Q: The target is a bacterial antibiotic biosynthesis monooxygenase.

Target sequence: MTAYNVVRMRVKEGREQDFIDRNWQVDPELMKGLKRISIVSTGDRNYCLIGEWEDAEAIAGAGPIMISALDTFRDTLEDLGLGTGVTEAMSGEAVIVGYGKGESP

Starting antibody Fv: VH: EVQLQQSGPELEKPGASVKISCKASGYTFTDYVMNWVKQSNGKSLEWIGNIFLILDRISYNQKFKGRATLTVDKSSSTAYMQLKSLTSEDSAVYYCARGRRSATKWDYWGQGTTLTVSS VL: DIQMTQSPASLSASVGETVTITCRASKNLVFLPAWYQQKQGKSPQLLVYNAKYLAEGVPSRFSGSGSGTQFSLKINSLQPEDFGSYYCQHGEITSVTFGGGTKLEIK

Structure prediction before any mutation:
């Protein structure tokens, strides 16, 4: 069953270009079972990474690689003040799937 | 099949300029980074610069900044490297190389273009 | 800028031997290096990326390892076709550096 992870981050003032550059250099093909990844600007230096995966096991198995990817841009991120450091992450399986006009699985 | 086809050998005099081409085929040109490298004496590899096509960003090795100019023609999937004010130290083999969005996976290289600068 | 110091500069070995080439970075690397092979008169070819992953079609007798500032390319059971030059490479979007190269001669 298709699964997703969502990672919220806030980038340090003056570091947004470095964050973007370093993320462009992270190779998504190293993450087994990753189908699609987007990093979305939500304003005020906030960003949200959205990953679509084959299944939840693929997300779990990619943990070490995702930490290595984070290490490449970690110094560009602010602590979120949540006791979790620089990221707030969640994941799960899709319970509802809908397709827009012109899309199909 | 991916190919990078470079223009042929160049013989120039000191003070002249040269423009070397690199025509790409077999892949989506704008999804990759195009790098240029100088190889001196069949040994030393020096990065000249690159064009990160999706970002329209050009970066140069400081050693070549001001003398090298990198351009592309997206419609013909061709990259160019121009080097001006040539000296005998510019005599070398020049390569183009395709990189993935990461900077360290250059999976295809052009065949090389030999430049000879003689007085 | 990050400097890559590669050693040895030249190496002579017999078919069937195992050799190791090393590359030292001047700072801890966040993006891990690649390794290239260049045969006489040919363009470089990618062997290893991200320190340890083999490029497509590269024999398993090649392996890469390392982290931080120390990286190695190992060639098990050398074959005649393995002679040539080897280069390590570090790069980010704005800056790319190569090691000085290692010439491998097969006896």
């Amino acid at each position: 069953m298709t699964a997703y992870n969502v990672v919220r981050m806030r980038v340090k003032e003056g570091r947004e270009q470095d964050f973007i550059d370093r993320n462009w250099q992270v190779d998504p093909e190293l993450m087994k079972g990753l189908k699609r990844i987007s990093i979305v600007s939500t304003g005020d230096r906030n960003y949200c990474l959205i990953g679509e995966w084959e299944d939840a096991e693929a997300i779990a198995g990619a943990g070490p690689i995702m930490i290595s990817a984070l290490d490449t841009f970690r110094d560009t991120l602010e602590d979120l003040g949540l006791g979790t450091g620089v990221t707030e992450a969640m994941s799960g399986e899709a319970v509802i799937v809908g397709y827009g006009k012109g899309e199909s699985p | 099949e991916v190919q990078l086809q470079q223009s042929g050998p160049e013989l120039e005099k000191p003070g002249a300029s040269v423009k070397i081409s690199c025509k790409a085929s077999g892949y989506t040109f704008t999804d990759y980074v195009m790098n240029w490298v100088k190889q001196s004496n069949g040994k030393s590899l020096e990065w000249i610069g690159n064009i990160f096509l999706i970002l329209d960003r050009i970066s140069y090795n400081q050693k070549f900044k001001g003398r090298a100019t990198l351009t592309v023609d997206k419609s013909s999937s061709t990259a160019y490297m121009q080097l001006k004010s040539l000296t005998s130290e510019d005599s070398a083999v020049y390569y183009c190389a395709r990189g993935r969005r990461s900077a360290t996976k250059w999976d295809y290289w052009g065949q090389g273009t030999t430049l000879t600068v003689s007085s | 800028d990050i400097q890559m110091t590669q050693s040895p500069a030249s190496l002579s070995a017999s078919v069937g031997e195992t050799v190791t080439i090393t590359c030292r970075a001047s700072k801890n690397l966040v993006f891990l290096p690649a390794w290239y092979q260049q045969k006489q008169g040919k363009s470089p070819q990618l062997l290893v990326y991200n320190a340890k992953y083999l490029a497509e079609g590269v024999p398993s007798r090649f392996s890469g390892s390392g982290s931080g500032t120390q990286f190695s390319l190992k060639i098990n059971s050398l074959q005649p076709e393995d002679f040539g030059s080897y280069y390590c490479q570090h790069g980010e979007i704005t800056s790319v550096t190569f090691g000085g190269g290692t010439k491998l001669e097969i006896k």

A: All structures and outcomes here come from computed predictions of the interface, not from binding measurements.

Q: Numbering each chain sequentially, and leaving target residues without an HC or LC label, what does HC T104M+K105A with LC L32F do?

A: In CDR-H3, HC Lys105 forms salt bridges with Asp27 and Glu29; the other two lack steady contacts. The mutant is computed to be neutral, so the starting sequence remains the working design. The bridges vanish and HC Met104 grazes Gln25, suggesting they are dispensable or their loss is offset.

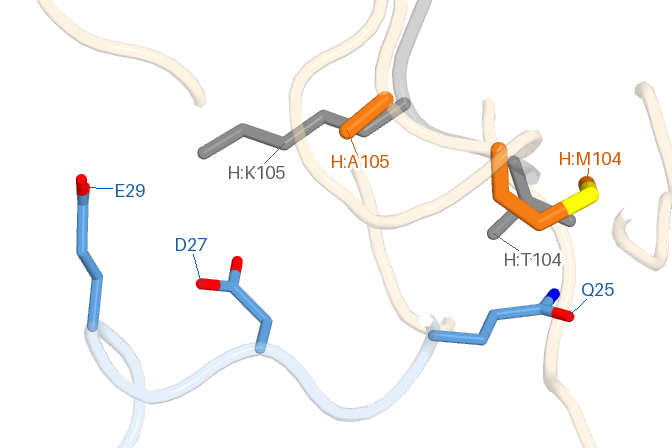
HC K105A+T104M near Gln25, Asp27 and Glu29, with old side chains gray, new ones orange and target residues blue. The close-ups each come from a single predicted structure, whose polar contacts are dashed; the description keeps to bonds found in a majority of the models.

Q: What about HC R101G+A103T with LC V30Q?

A: HC Arg101 packs against Trp24, HC Ala103 brushes Gln25, and LC Val30 in CDR-L1 meets Thr72. These edits are expected to reduce affinity. No reliable pose emerges; glycine may strip packing from Trp24 and loosen the loop.

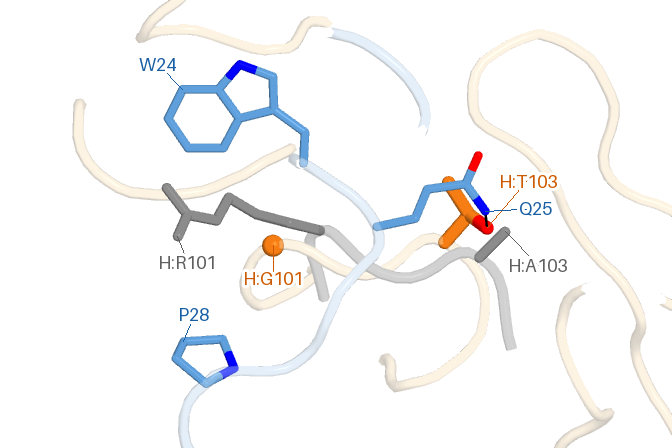
HC R101G+A103T near Trp24, Gln25 and Pro28.

Q: And HC R57L with LC F31N+Y49F?

A: HC Arg57 in CDR-H2 pairs with Asp21, LC Phe31 lies against Arg22, Gln25 and Thr72, and framework LC Tyr49 skims Leu30. The combination is computed to be strongly unfavorable. Its placement is uncertain, plausibly because a charge pair and a broad aromatic contact disappear together.

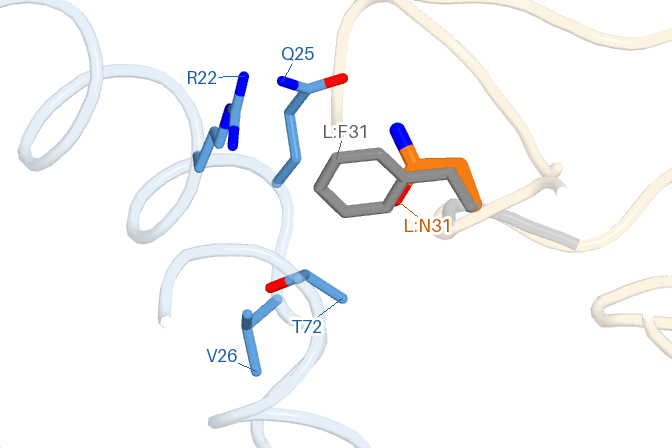
LC F31N overlaid on the earlier pose, with Arg22, Gln25, Val26 and Thr72.

Q: How does HC I54L with LC V30S+I93L fare?

A: HC Ile54 touches Trp24 and LC Val30 touches Thr72. LC Ile93 in CDR-L3 contacts Asp21 and Gln25, with a backbone hydrogen bond to the latter. Expected affinity is about unchanged, and nothing is kept. Of these contacts only Asp21 is lost, so the positions seem to tolerate modest swaps.

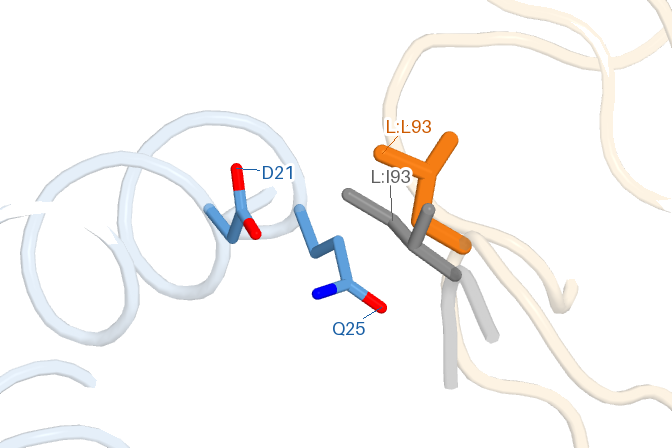
LC I93L beside Asp21 and Gln25.

Q: What happens with HC S102A+T104M and LC V30H?

A: HC Ser102 rests on Gln25, HC Thr104 has no steady partner, and LC Val30 meets Thr72. This mutant is expected to enhance affinity and becomes the working design. HC Ala102 adds a backbone-to-backbone hydrogen bond with Trp24, and LC Phe31 reaches Val26, while HC Met104 and LC His30 touch only lightly. A better-seated loop is a plausible cause, though no edit is isolated.

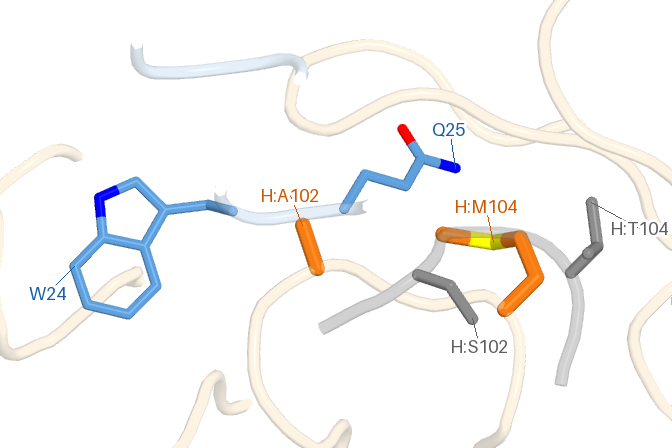
HC S102A+T104M near Trp24 and Gln25.

Q: What about HC F52L+K105R with LC Y49N?

A: HC Phe52 in CDR-H2 packs against Trp24, HC Lys105 bridges Asp27 and Glu29, and LC Tyr49 grazes Asp27 and Leu30. The result is computed to be unfavorable. The pose is unresolved; since arginine preserves the charge, the lost aromatic rings are likelier suspects.

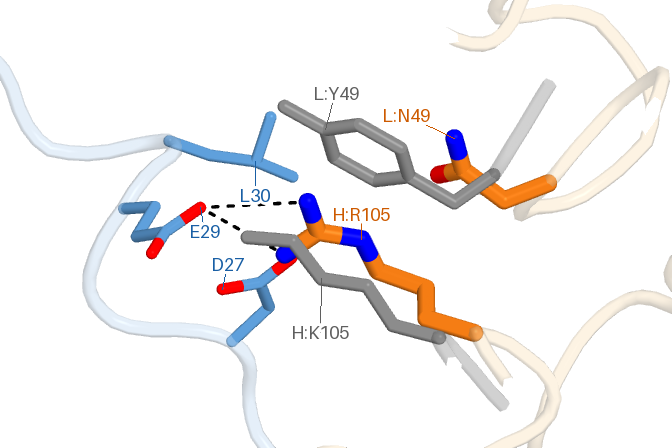
HC K105R and LC Y49N near Asp27, Glu29 and Leu30.

Q: And HC I54P+R101G with LC G91S?

A: HC Ile54 touches Trp24. HC Arg101 now hydrogen-bonds to the Asn23 backbone and lies against Trp24 and Pro28, while the LC Gly91 backbone bonds to Gln25. Affinity is expected to fall sharply. No dependable pose remains, perhaps because proline and glycine disturb two loops around Trp24.

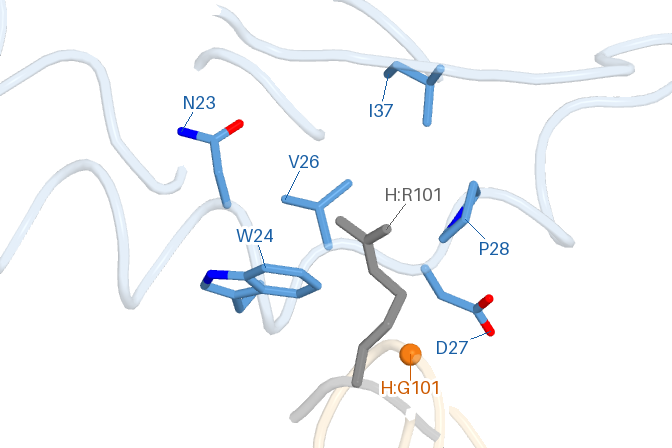
HC R101G overlaid on the earlier pose, with Asn23, Trp24 and Pro28.

Q: What does HC R101G+A102P do?

A: HC Arg101 holds Asn23, Trp24 and Pro28; HC Ala102 bonds to Trp24 and rests on Gln25. The pair is computed to be unfavorable. HC Gly101 only brushes Trp24 and Gln25, HC Pro102 shifts to Asp27, and LC Gly91 loses its hydrogen bond. Proline has no backbone NH and restricts the loop, which may compound the loss of arginine.

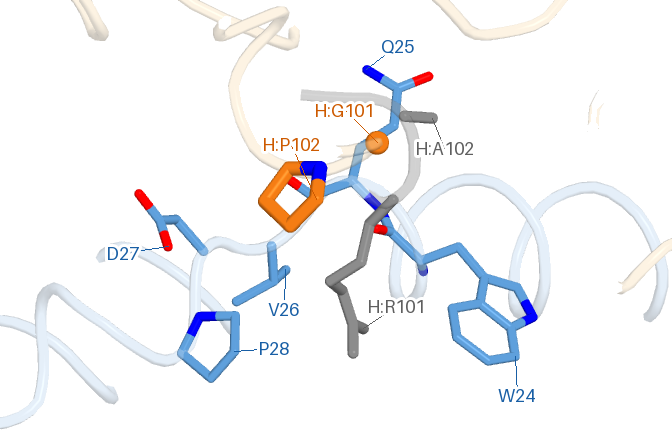
HC R101G+A102P near Trp24, Gln25 and Asp27, with the old binder overlaid on the new pose.

Q: How about HC K105R with LC Y53T+I93Q?

A: HC Lys105 pairs with Asp27 and Glu29, LC Tyr53 in CDR-L2 covers Leu30, and LC Ile93 contacts Asp21. This set is expected to reduce affinity greatly. The model cannot place it confidently; threonine may be too short to cover Leu30.

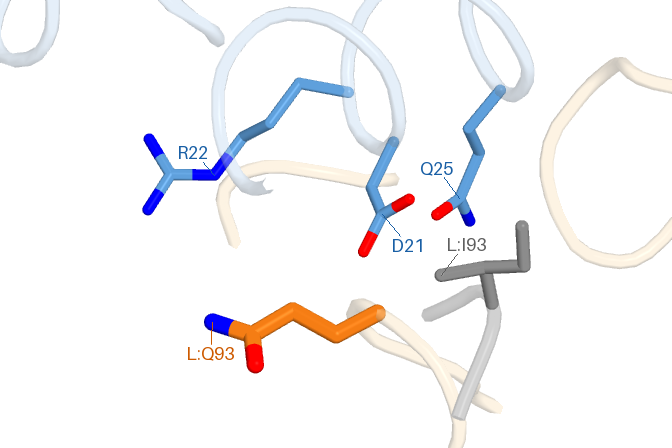
LC I93Q overlaid on the earlier pose, with Asp21, Arg22 and Gln25.

Q: And HC I54T+A102V?

A: HC Ile54 and HC Ala102 both engage Trp24, the latter also touching Gln25. The edits are computed to be unfavorable. HC Thr54 still meets Trp24, but HC Val102 contacts Gln25 and Asp27 without the backbone bond. Branching so close to the backbone may hinder that geometry.

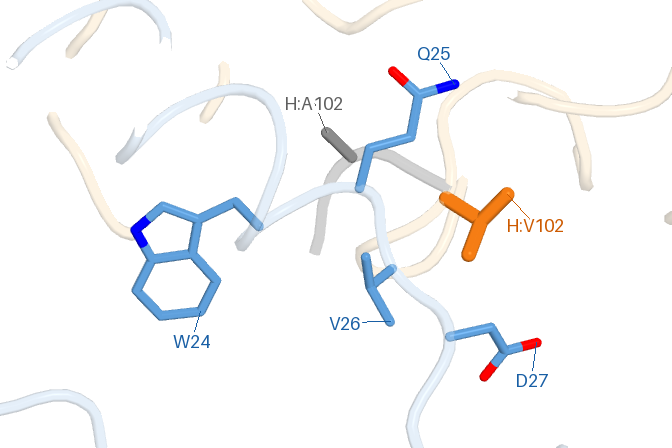
HC A102V near Trp24, Gln25 and Asp27.

Q: What follows from HC L55F+R57K with LC Y53W?

A: HC Leu55 packs against Trp24, HC Arg57 touches Gln17 and pairs with Asp21, and LC Tyr53 covers Leu30. A large drop in affinity is expected. With no trustworthy pose, crowding by the larger rings and lysine's shorter reach are only guesses.

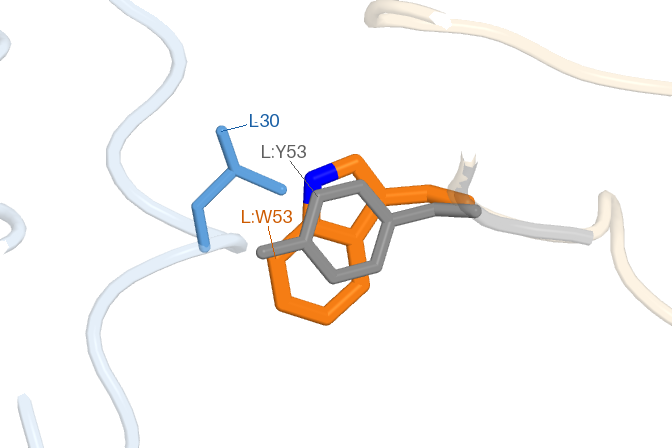
LC Y53W overlaid on the earlier pose, beside Leu30.

Q: What about HC A102Y+D107V with LC L32F?

A: Only HC Ala102 has steady contacts, with Trp24 and Gln25. The mutant is computed to be favorable and becomes the working design. HC Tyr102 keeps the Trp24 backbone bond, packs against both residues and adds a backbone bond to Gln25, although HC Ile54 leaves Trp24. The other new residues make no steady contact, so the ring's extra surface probably helps, though indirect effects remain possible.

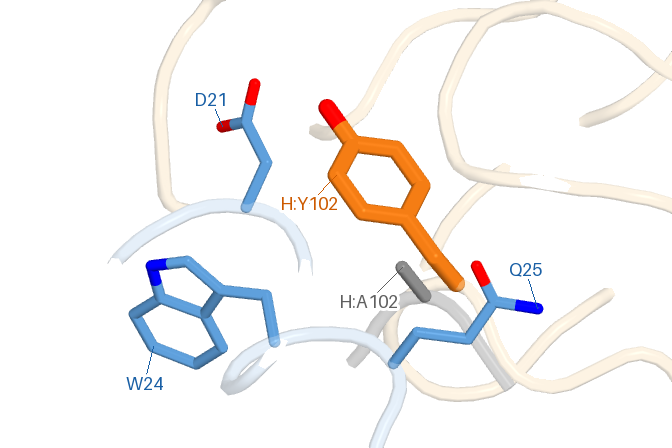
HC A102Y near Asp21, Trp24 and Gln25.

Q: And HC F52W with LC G91D?

A: HC Phe52 meets Trp24, and the LC Gly91 backbone bonds to Gln25. Together the edits are computed to be highly unfavorable. The binding mode is unclear; both add bulk where room may be scarce.

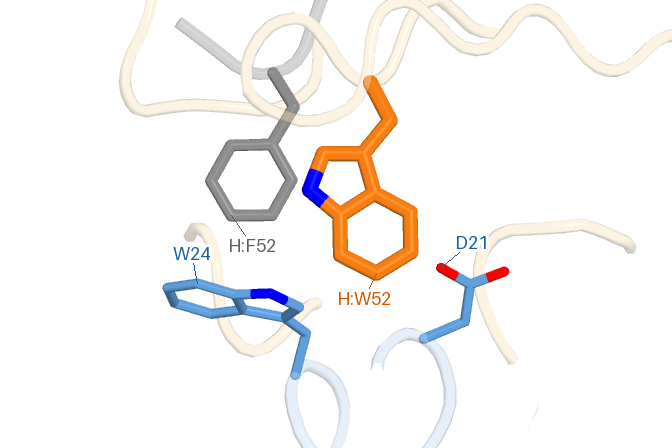
HC F52W beside Asp21 and Trp24.

Q: How does HC L55M+R57H with LC E92T fare?

A: HC Leu55 contacts Trp24, HC Arg57 bridges to Asp21, and LC Glu92 skims Arg22 and Gln25. They are expected to reduce affinity substantially. No pose is convincing; histidine, short and mostly uncharged, probably cannot replace the salt bridge.

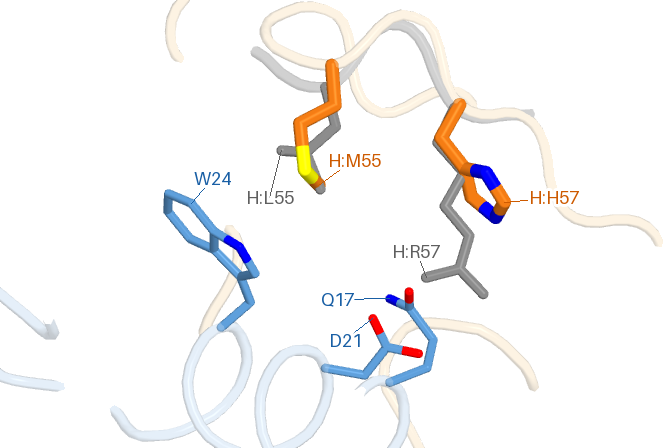
HC R57H+L55M overlaid on the earlier pose, with Gln17, Asp21 and Trp24.

Q: What about HC L55D+R100I with LC Y53R?

A: HC Leu55 lies against Trp24, HC Arg100 pairs with Glu29, and LC Tyr53 covers Leu30. This is computed to be very unfavorable. Placement is uncertain, possibly because charges now face two hydrophobic residues while Glu29 loses a partner.

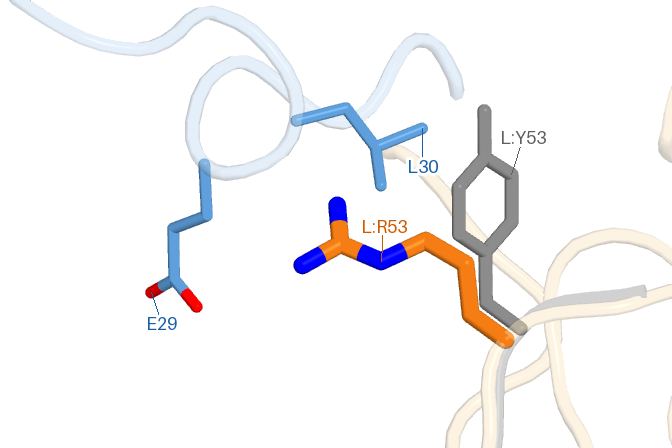
LC Y53R overlaid on the earlier pose, with Glu29 and Leu30.

Q: And HC A103I with LC K52A?

A: HC Ala103 just reaches Gln25, and LC Lys52 in CDR-L2 has no steady partner. The pair is expected to enhance affinity, giving a new working design. HC Ile103 spans Gln25, Val26 and Asp27, though HC Arg101 loses a bond to the Val26 backbone. LC Ala52 stays out of contact, so fuller packing by isoleucine is the likelier cause.

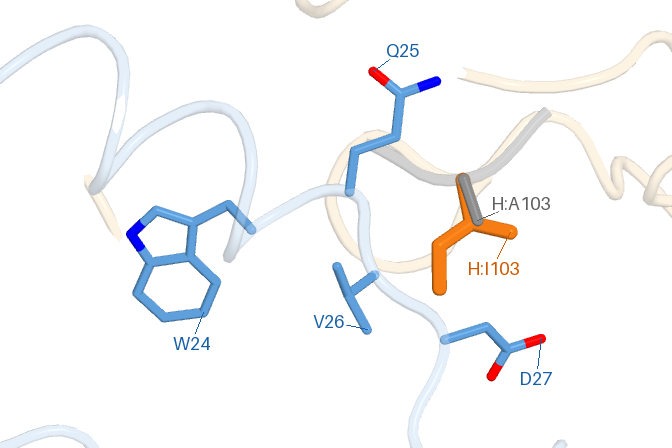
HC A103I near Gln25, Val26 and Asp27.

Q: What does LC H30R+E92L do?

A: LC His30 rests on Thr72, and LC Glu92 grazes Arg22 and Gln25. Affinity is expected to drop steeply. The pose is unreliable; adding positive charge and removing negative charge near Arg22 could be responsible.

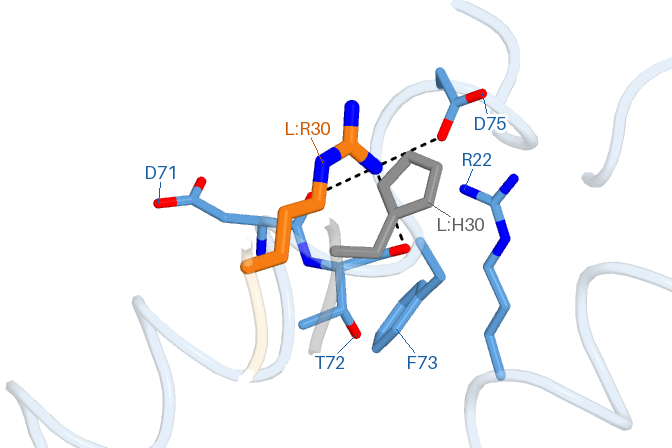
LC H30R near Arg22, Asp71 and Thr72.

Q: And HC I103A+W106F with LC F31Y?

A: HC Ile103 covers Gln25 through Asp27, HC Trp106 lacks steady contacts, and LC Phe31 meets Arg22, Gln25, Val26 and Thr72. The mutant is computed to be markedly unfavorable. No clear pose results. Earlier designs tolerate HC Ala103, so the added hydroxyl or altered loop support probably contributes.

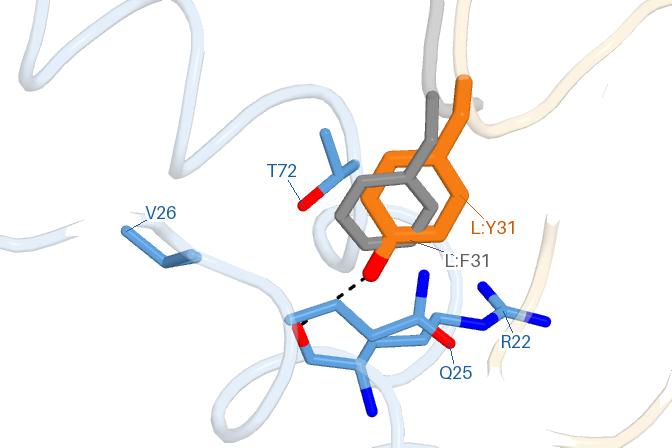
LC F31Y near Arg22, Gln25, Val26 and Thr72.

Q: Which design is best overall?

A: The working design, carrying HC S102Y+A103I+T104M+D107V and LC V30H+L32F+K52A. It is expected to enhance affinity greatly over the start, with a moderately confident interface.

Final sequence: VH: EVQLQQSGPELEKPGASVKISCKASGYTFTDYVMNWVKQSNGKSLEWIGNIFLILDRISYNQKFKGRATLTVDKSSSTAYMQLKSLTSEDSAVYYCARGRRYIMKWVYWGQGTTLTVSS VL: DIQMTQSPASLSASVGETVTITCRASKNLHFFPAWYQQKQGKSPQLLVYNAAYLAEGVPSRFSGSGSGTQFSLKINSLQPEDFGSYYCQHGEITSVTFGGGTKLEIK

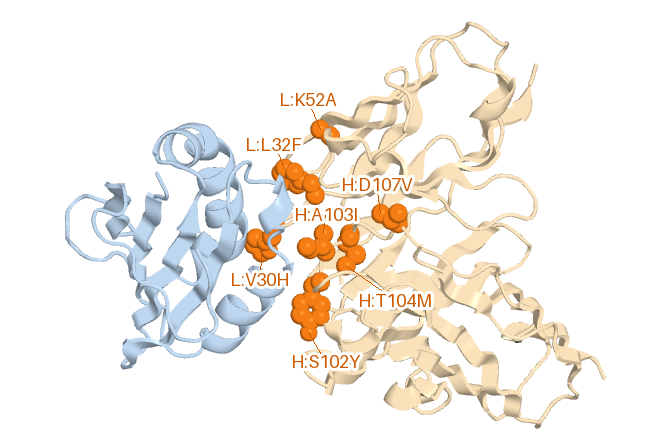
The final complex, with the target pale blue, the binder pale orange and side chains differing from the start as orange spheres.

Q: What does this target want from a binder?

A: The predictions favor close packing around Trp24 and Gln25: aromatic HC Phe52 and Tyr102, aliphatic HC Leu55 and Ile103, and long HC Arg101, with backbone hydrogen bonds from HC Tyr102, LC Gly91 and LC Ile93. LC Phe31 and Tyr53 supply rings for the Val26/Thr72 patch and Leu30. HC Arg57 and Arg100 match Asp21 and Glu29, while HC Lys105 seems less essential.

They disfavor glycine at HC 101, proline or valine at HC 102, added bulk at LC 91, and charges facing Trp24 or Leu30. Because these edits come in combinations, each individual preference remains an inference.